The target is SlmA, a nucleoid occlusion factor from Glaesserella parasuis serovar 5. Its site is a mostly helical surface, where L21, I25, I71, Y78 and F102 offer nonpolar contact among charged residues such as E22, R70 and K105, with R84 and Q85 in an adjoining loop. The structures and binding effects described here may be plausible, but all are computed and none is measured.

Target sequence: MTEPVIKMPKKSVKERQQQVLEVLIGLLNSEEGMQRVTTERLSKAVGVSEGALYRYFPSKTKMFEALIERIEMTLTSYINASKRQENTELAVKAILQTILEFAQKNPGVTRILTGHALMFEDELLKARVAKFFEGLELQFMNLLQMRKLREGRAFADERALAGYLVNFCEGQFLRLVRSNFGFNQHQHFEKQWQLIKPLFY

Starting nanobody: QVQLVESGGGLVQAGGSLRLSCAASGSTLMILDAGWYRQAPGKQRELVATIPVGGSTKYADSVKGRFTISRDNAKNTVYLQMNSLKPEDTAVYYCRHYLVDLFGPEDYWGQGTQVTVSS

Computed backbone of the complex, before any changes:
């Protein structure tokens, strides 16, 4: 019975994992970002063998899962920063603007979140994206619930409003991907916000 | 790699105005917080103005009412409008961007731009 050789994790292993994810998202950001990303294409872009790639991640599915986790962390950072606004209406406006701007500037992210970058990947990644949006909805709901404490009045249905806000974001993401990022959400957001704003009265 | 490109410095007479700009390059970048700092000869670098993602600005007491910080998130650019300039405002002005991308927050500084206010 032979024991596997266990290589102790070092900073260089984590740095290599980050490098792989940076290259992967870069491929997904490109104009060919809707094309299948093979392990051969990824390893060539990173500058390592395919075998070396699997030392850092046991599968492409794990690489995509790590990217989705990074997207969650990034959006959570934006949401937390936007909570510094004076009231709930302004906080939600800032969050929506920030999420949509992030999606427009990051085609690979948006392609993952709409499923377009996952067409050739394990079906479990679709469930992972669904969990991502469930988490985003909970974050919106928690922010909306804070209005009772902050402003002395609650919304009629925080969960329903949170779901509406998520649906608004997802619709905009689809629009960005379908237009190959030719749609400019900056030109439209303020008018769309004026339609949403009355939900906060 | 992220680069901060500062512009708008120069020589101006007291009472005049200058507008500094600081653009960050990169398609994945989102500015959370930004600010302007300055360093006069022989002095420590000091905060001039900050602007967080939420738009709530802060200013050093010495510049309140004269300087205005603003941002254009679509262009990843931060501005400092400097009015009613005084010789005491003479310094190298540095922009600072606190950027967040998928791989964590990064604190970036520009190279600095000279502002000289003559009497």
């Amino acid at each position: 019975m032979t024991e596997p050789v266990i290589k102790m994790p070092k900073k260089s292993v984590k740095e290599r994992q980050q490098q792989v994810l940076e290259v992967l998202i870069g491929l997904l950001n490109s104009e060919e970002g809707m094309q299948r990303v093979t392990t051969e294409r990824l390893s060539k872009a990173v500058g390592v063998s395919e075998g070396a790639l699997y030392r850092y991640f046991p599968s492409k599915t794990k690489m995509f899962e790590a990217l989705i986790e990074r997207i969650e962390m990034t959006l959570t950072s934006y949401i937390n920063a936007s909570k510094r606004q004076e009231n709930t209406e302004l906080a939600v406006k800032a969050i929506l603007q920030t999420i949509l701007e992030f999606a427009q500037k990051n085609p690979g992210v948006t392609r993952i979140l709409t499923g377009h970058a996952l067409m050739f990947e394990d079906e479990l990644l679709k469930a992972r994206v669904a969990k991502f949006f469930e988490g985003l909805e909970l974050q919106f709901m928690n922010l909306l619930q804070m209005r009772k404490l902050r402003e002395g009045r609650a919304f009629a249905d925080e969960r329903a409003l949170a779901g509406y806000l998520v649906n608004f974001c997802e619709g905009q993401f689809l629009r960005l991907v379908r237009s190959n990022f030719g749609f400019n959400q900056h030109q439209h957001f303020e008018k769309q916000w004026q339609l949403i704003k009355p939900l906060f009265y | 790699q992220v680069q901060l490109v500062e512009s708008g410095g120069g020589l101006v007479q007291a009472g005049g105005s200058l507008r500094l700009s600081c653009a960050a390059s990169g398609s994945t970048l989102m500015i959370l917080d930004a600010g302007w700092y300055r360093q006069a000869p022989g002095k420590q670098r000091e905060l001039v103005a900050t602007i967080p993602v939420g738009g709530s600005t802060k200013y050093a007491d010495s510049v309140k009412g004269r300087f205005t910080i603003s941002r254009d998130n679509a262009k990843n650019t931060v501005y400092l409008q400097m009015n009613s300039l005084k010789p005491e405002d003479t310094a190298v002005y540095y922009c600072r961007h606190y950027l967040v991308d998928l791989f964590g927050p990064e604190d970036y500084w520009g190279q600095g731009t000279q502002v000289t206010v003559s009497s």

Numbering runs sequentially along each chain, without an antibody scheme. The nanobody begins with M30, L32 and D33 of CDR1, V53 of CDR2 and residues 100 to 103 of CDR3 against the site. Mutations are always in the binder, and each step is compared with the current lead, initially this design.

What happens with S27I in CDR1 and G54P in CDR2? S27 only grazes the target's K105, and G54 its Q85. Predicted affinity falls. I27 finds no steady partner, while P54 rests against the target's Q85 and A94. The binder's M30 gains a backbone hydrogen bond to the target's Y78, but D33 loses its salt bridge to R84, which may outweigh the gains.

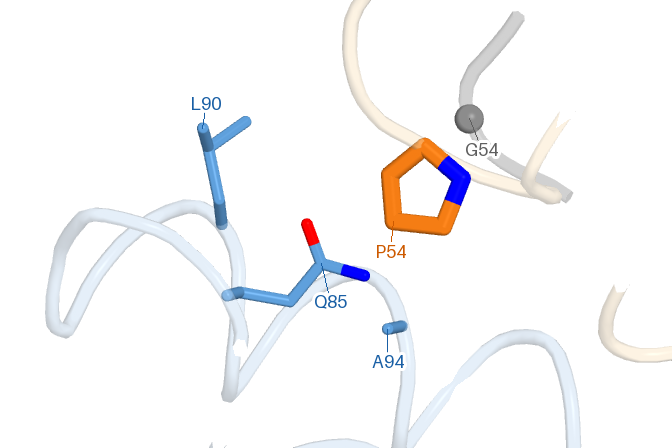
G54P near the target's Q85, L90 and A94, with the old binder laid onto the new pose, the old side chain gray, the new one orange and target residues blue. Dashes in these pictures mark polar contacts in a single prediction; the description keeps to bonds found in a majority of the models.

How does the design respond to V53T and D101N? V53 lies against the target's A81, and D101 makes a backbone hydrogen bond to its T74. The variant scores about level with the current lead, which stays. T53 trades its packing for a backbone hydrogen bond to the target's Q85, the binder's L32 picks up A81, and N101 keeps the bond to T74. That bond apparently needs no charge at position 101.

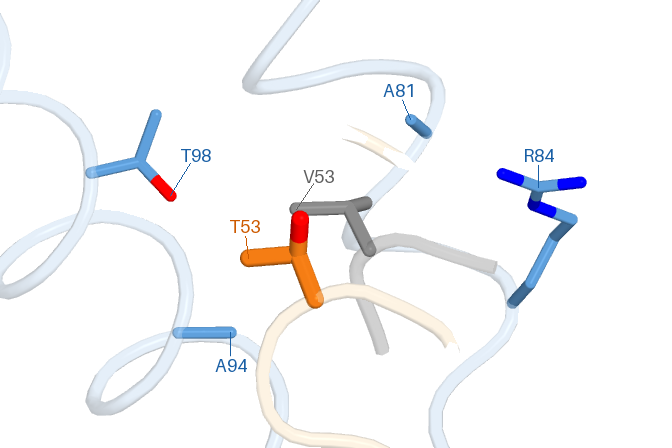
V53T beside the target's A81, R84, A94 and T98.

Can CDR1 take S27E and M30Y? S27 is peripheral, whereas M30 nestles among the target's Y78, T98, E101, F102 and K105. The calculation strongly disfavors the pair. No reliable pose emerges, so new contacts cannot be read. A rigid ring may fit poorly where flexible methionine sits, though the glutamate could also contribute.

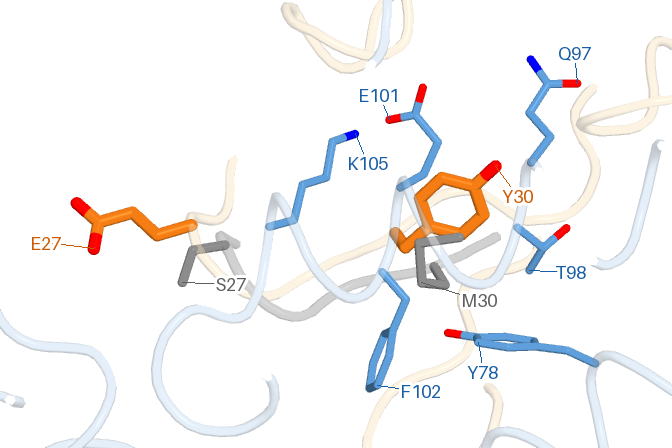
M30Y and S27E, with the target's Y78, T98, E101, F102 and K105.

What comes of V53A, D101G and F103P together? V53 touches the target's A81, D101 bonds to its T74, and F103 covers its Q18, L21, E22, I25 and R70. Predicted affinity falls sharply, and the model cannot place the binder with confidence. Losing the broad phenyl ring is a likely cause, although neighboring glycine and proline could also reshape CDR3.

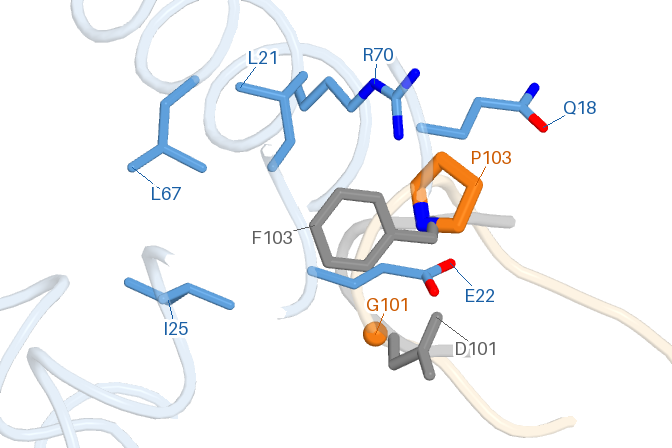
F103P and D101G, with the target's Q18, L21, E22, I25, L67 and R70.

Where do P52Q and L102Y lead? P52 in CDR2 brushes the target's R84, while the binder's L102 tucks against the target's I25, I71, F102 and V109. By the model, this variant is less likely to bind. Its pose is uncertain, but tyrosine may be too large or too polar for the hydrophobic patch that holds leucine.

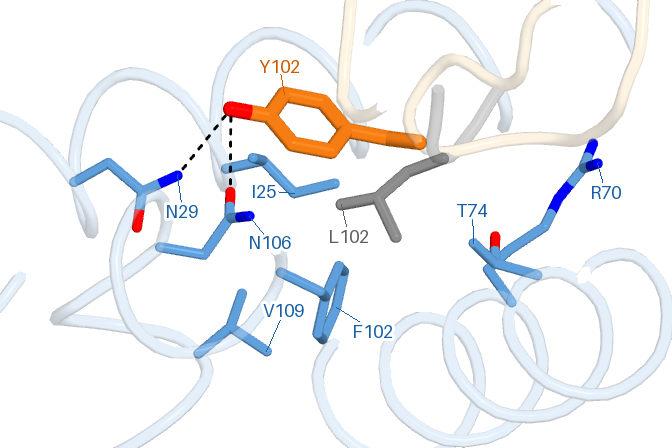
L102Y among the target's I25, R70, T74, F102 and V109.

What is the effect of S27D with F103I? S27 has only its faint contact with the target's K105, and F103 spans the patch around L21 and I25. The design scores far below the current lead and has no dependable pose. Isoleucine is still hydrophobic, so if position 103 is responsible, size and flatness probably matter too.

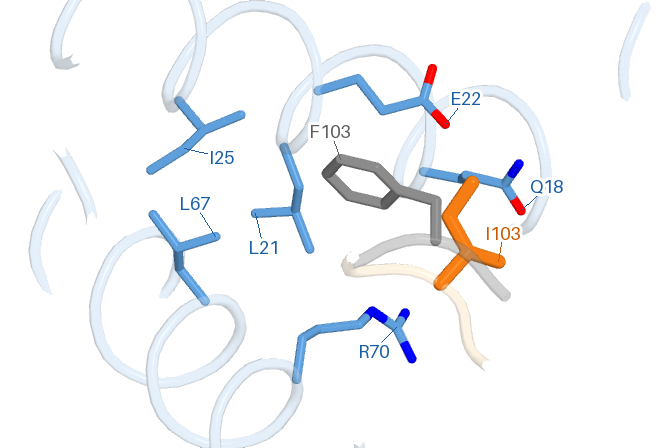
F103I facing the target's Q18, L21, E22, I25 and R70.

How do G54E and L102I fare? G54 sits lightly by the target's Q85, and L102 occupies the patch by its I25 and I71. The calculation disfavors the combination and settles on no clear pose. Isoleucine keeps leucine's size and nonpolar character, while glutamate adds bulk and charge where there was no side chain. That casts suspicion on G54E without isolating it.

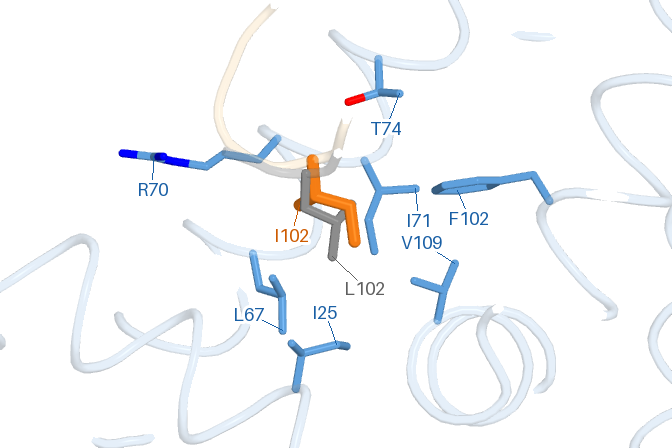
L102I beside the target's I25, L67, R70, I71, T74, F102 and V109.

What follows from D33N and F103M? D33 forms the salt bridge with the target's R84, and F103 lies across its L21, I25 and their neighbors. Predicted affinity drops steeply, with no trustworthy placement of the binder. Asparagine gives up the charge and methionine gives up the ring, so both anchors may be weakened at once.

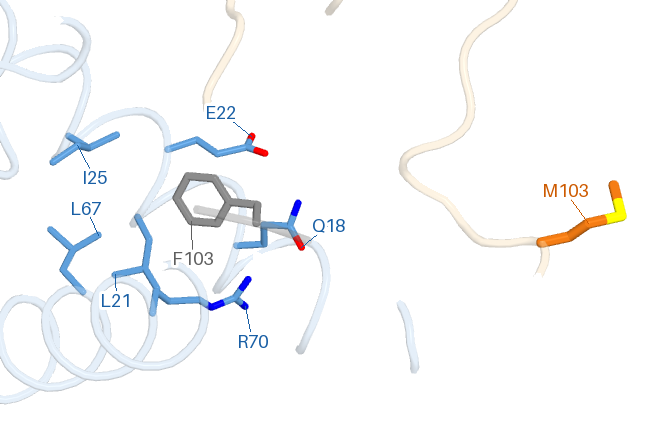
F103M near the target's Q18, L21, E22, I25 and R70, with the variant laid onto the earlier design's pose.

What about a pair of aromatics, S27Y and L102F? S27 hardly meets the target's K105, while L102 fits against its I25, I71, F102 and V109. The model finds binding much less likely and offers no firm pose. Phenylalanine lacks tyrosine's hydroxyl, so ring bulk may be the shared difficulty at position 102, with the effect of S27Y unresolved.

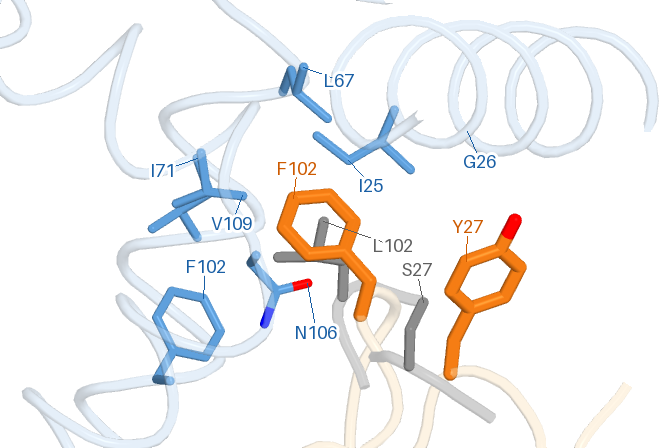
L102F and S27Y, with the target's I25, L67, I71, F102 and V109.

How does the interface handle L32F, D33Y and F103I? L32 leans on the target's Y78, D33 pairs with its R84, and F103 covers the patch around its L21. The modelled interface deteriorates badly, leaving no credible pose. Crowding in CDR1 and the lost charge could both contribute, and this is another large fall that accompanies replacing F103.

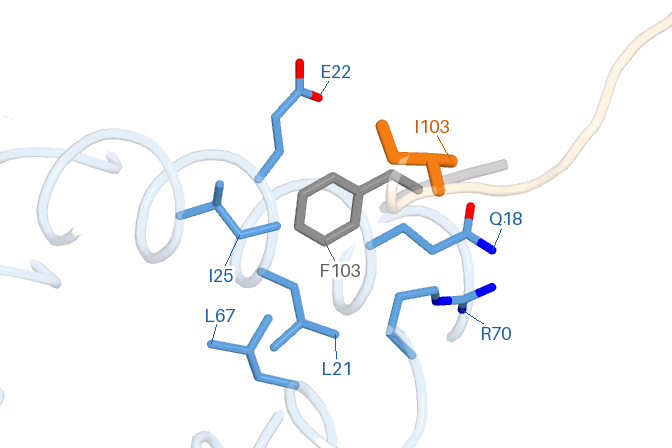
F103I with the target's Q18, L21, E22, I25, L67 and R70.

What do T28D, P52V and L102Y do? T28 skims the target's N29, K105 and N106, P52 skims its R84, and L102 sits in the hydrophobic patch by its I25. This design scores far below the current lead. Without a settled pose the cause is uncertain, but the result again fits a ring being awkward at position 102.

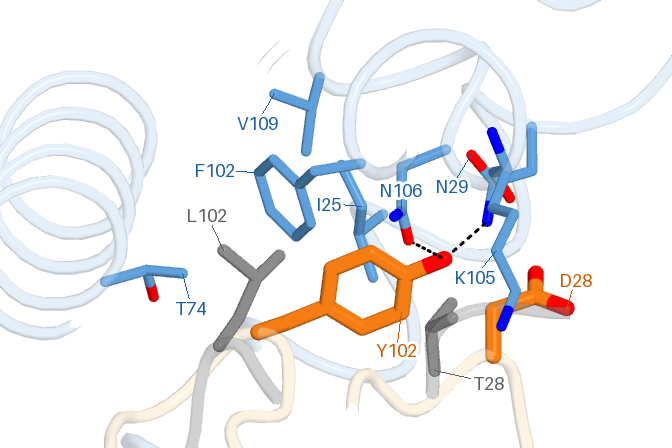
L102Y and T28D, with the target's I25, N29, F102, K105, N106 and V109.

Does the binder tolerate M30S and D33N? M30 reaches between the target's Y78 and F102, and D33 holds its R84. Predicted affinity falls, and the binder's position is ill defined. Serine is probably too short and polar to replace methionine's packing, while asparagine cannot form a salt bridge. Their separate costs are unknown.

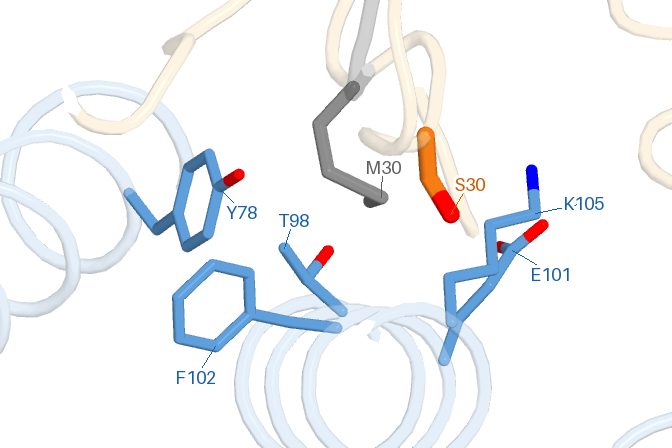
M30S near the target's Y78, T98, E101, F102 and K105.

What changes with P52V and V100L? P52 is at the edge of the target's R84, and V100 both rests on its Y78 and makes a backbone hydrogen bond to it. Predicted affinity rises, and both mutations enter the current lead. L100 keeps those contacts and also reaches the target's T74, while V52 still only grazes R84. The binder's L32, V53 and L102 gain packing on the target's A81, T98 and T74 respectively, though L102 leaves its F102. Leucine's longer reach is a plausible explanation, but P52V may help by adjusting CDR2.

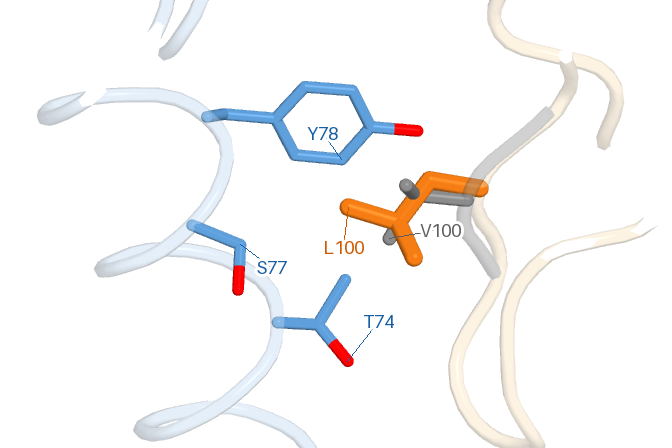
V100L beside the target's T74, S77 and Y78.

What results from reversing one change, L100V, while adding L102T? L100 lies on the target's T74 and Y78. L102 now contacts its I25, I71, T74 and V109, with a backbone hydrogen bond to R70. The calculation heavily disfavors this step and yields no convincing pose. The starting design managed with V100, so small, polar threonine in a hydrophobic patch is the likelier problem.

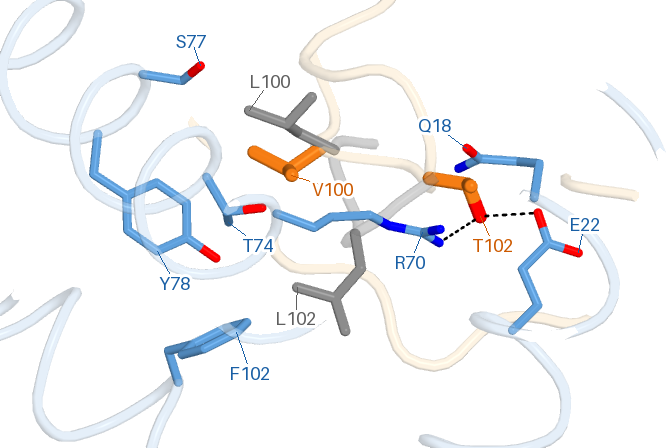
L102T and L100V, with the target's R70, T74, S77, Y78 and F102.

How do L29K and I31T in CDR1 play out? L29 makes a backbone hydrogen bond to the target's K105, and I31 has no steady partner. The variant scores above the current lead and replaces it. Neither new residue holds a lasting target contact. The binder's G54 gains a backbone hydrogen bond to the target's Q85, while framework N76 loses its bond to K105. These contacts do not explain the gain, though polar side chains may suit positions facing away from the target.

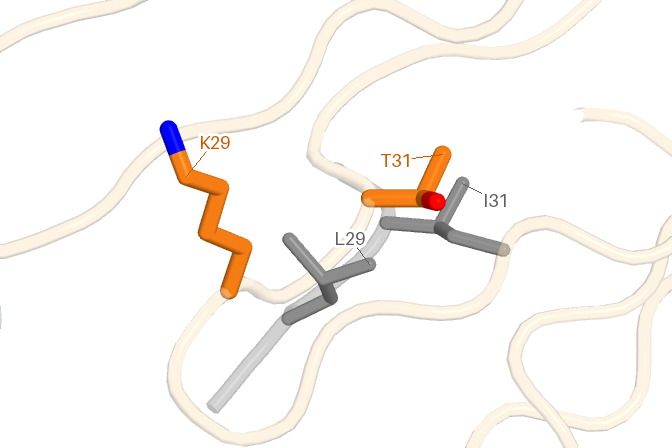
L29K and I31T, with no target residue close enough to be drawn.

What is the outcome of A34D, V53A and S56G? A34 has no steady target contact, V53 lies on the target's A81, and S56 hydrogen bonds to the backbone of its R84. The modelled interface improves, and all three are carried forward. D34 makes no lasting contact and G56 only brushes the target's R84 and Q85, but A53 forms a backbone hydrogen bond to its S82. The binder's M30 and G54 engage the target's T98, and N73 bonds to its E101, while the binder's A74, D101 and L102 lose their contacts with H186, T74 and V109 respectively. Smaller side chains may let CDR2 settle closer. V53A also appeared in a large fall, suggesting that the accompanying CDR3 changes caused that one.

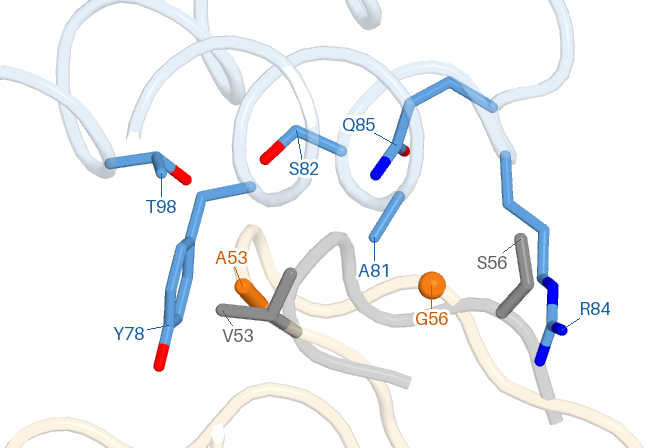
V53A and S56G, with the target's Y78, A81, S82, R84, Q85 and T98.

How do D33E, L99E and L102I compare? By now D33 has no steady target contact, L99 only grazes the target's Y78, and L102 sits on its I25, I71 and T74 with a backbone bond to R70. By the model, the variant is more likely to bind, and it becomes the current lead. E33 restores the salt bridge to the target's R84, probably through its longer reach, while E99 has no steady partner. I102 keeps leucine's contacts and adds packing on R70. The binder's D101 regains its bond to T74, and N73 loses the target's E101. No mutation can be credited alone, but L102I is evidently acceptable here, despite the earlier fall alongside G54E.

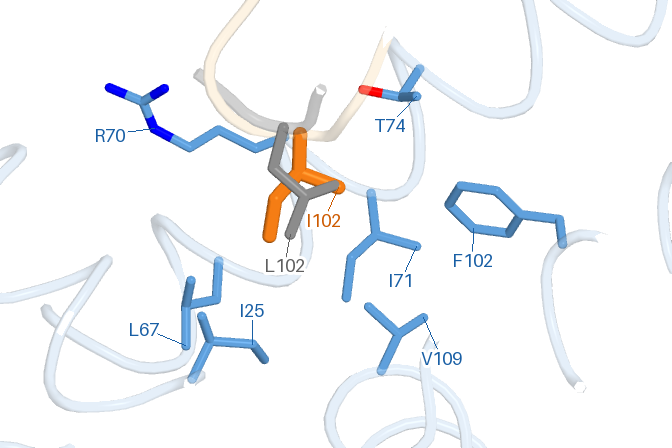
L102I among the target's I25, L67, R70, I71, T74, F102 and V109.

That design is the best overall, scoring far above the start with a confidently predicted interface. It carries L29K, I31T, D33E, A34D, P52V, V53A, S56G, L99E, V100L and L102I.

Final nanobody: QVQLVESGGGLVQAGGSLRLSCAASGSTKMTLEDGWYRQAPGKQRELVATIVAGGGTKYADSVKGRFTISRDNAKNTVYLQMNSLKPEDTAVYYCRHYELDIFGPEDYWGQGTQVTVSS

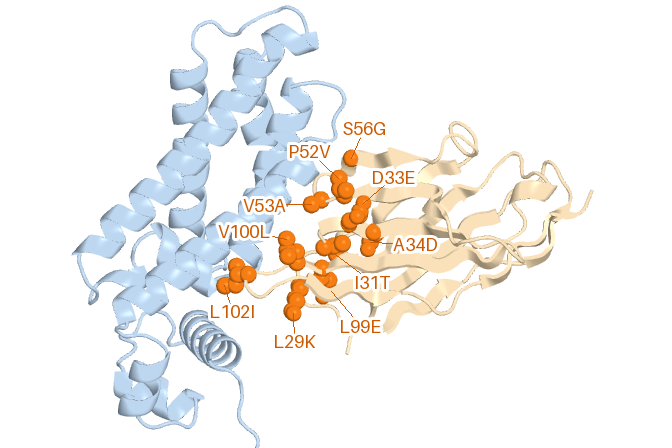
The whole final complex, with the target pale blue, the binder pale orange and side chains that differ from the start as orange spheres.

For this target, the predictions favor a hydrophobic CDR3 tip: phenylalanine at 103 over the target's L21 and I25, leucine or isoleucine at 102 by its I25 and I71, and leucine at 100 on its T74 and Y78. In CDR1 they favor methionine at 30 between the target's Y78 and F102, leucine at 32 on Y78, and an acid at 33 long enough to reach R84. A compact CDR2, with valine at 52, alanine at 53 and glycine at 54, suits the target's A81 to Q85 stretch, and polar residues are accepted at the noncontacting positions 29, 31, 34 and 99.

The predictions argue against replacing F103 or M30, putting a ring or threonine at 102, removing the charge at 33, or replacing G54. Changes at 27 appear only in disfavored designs. Because every step combines mutations, these preferences are inferred from patterns across designs.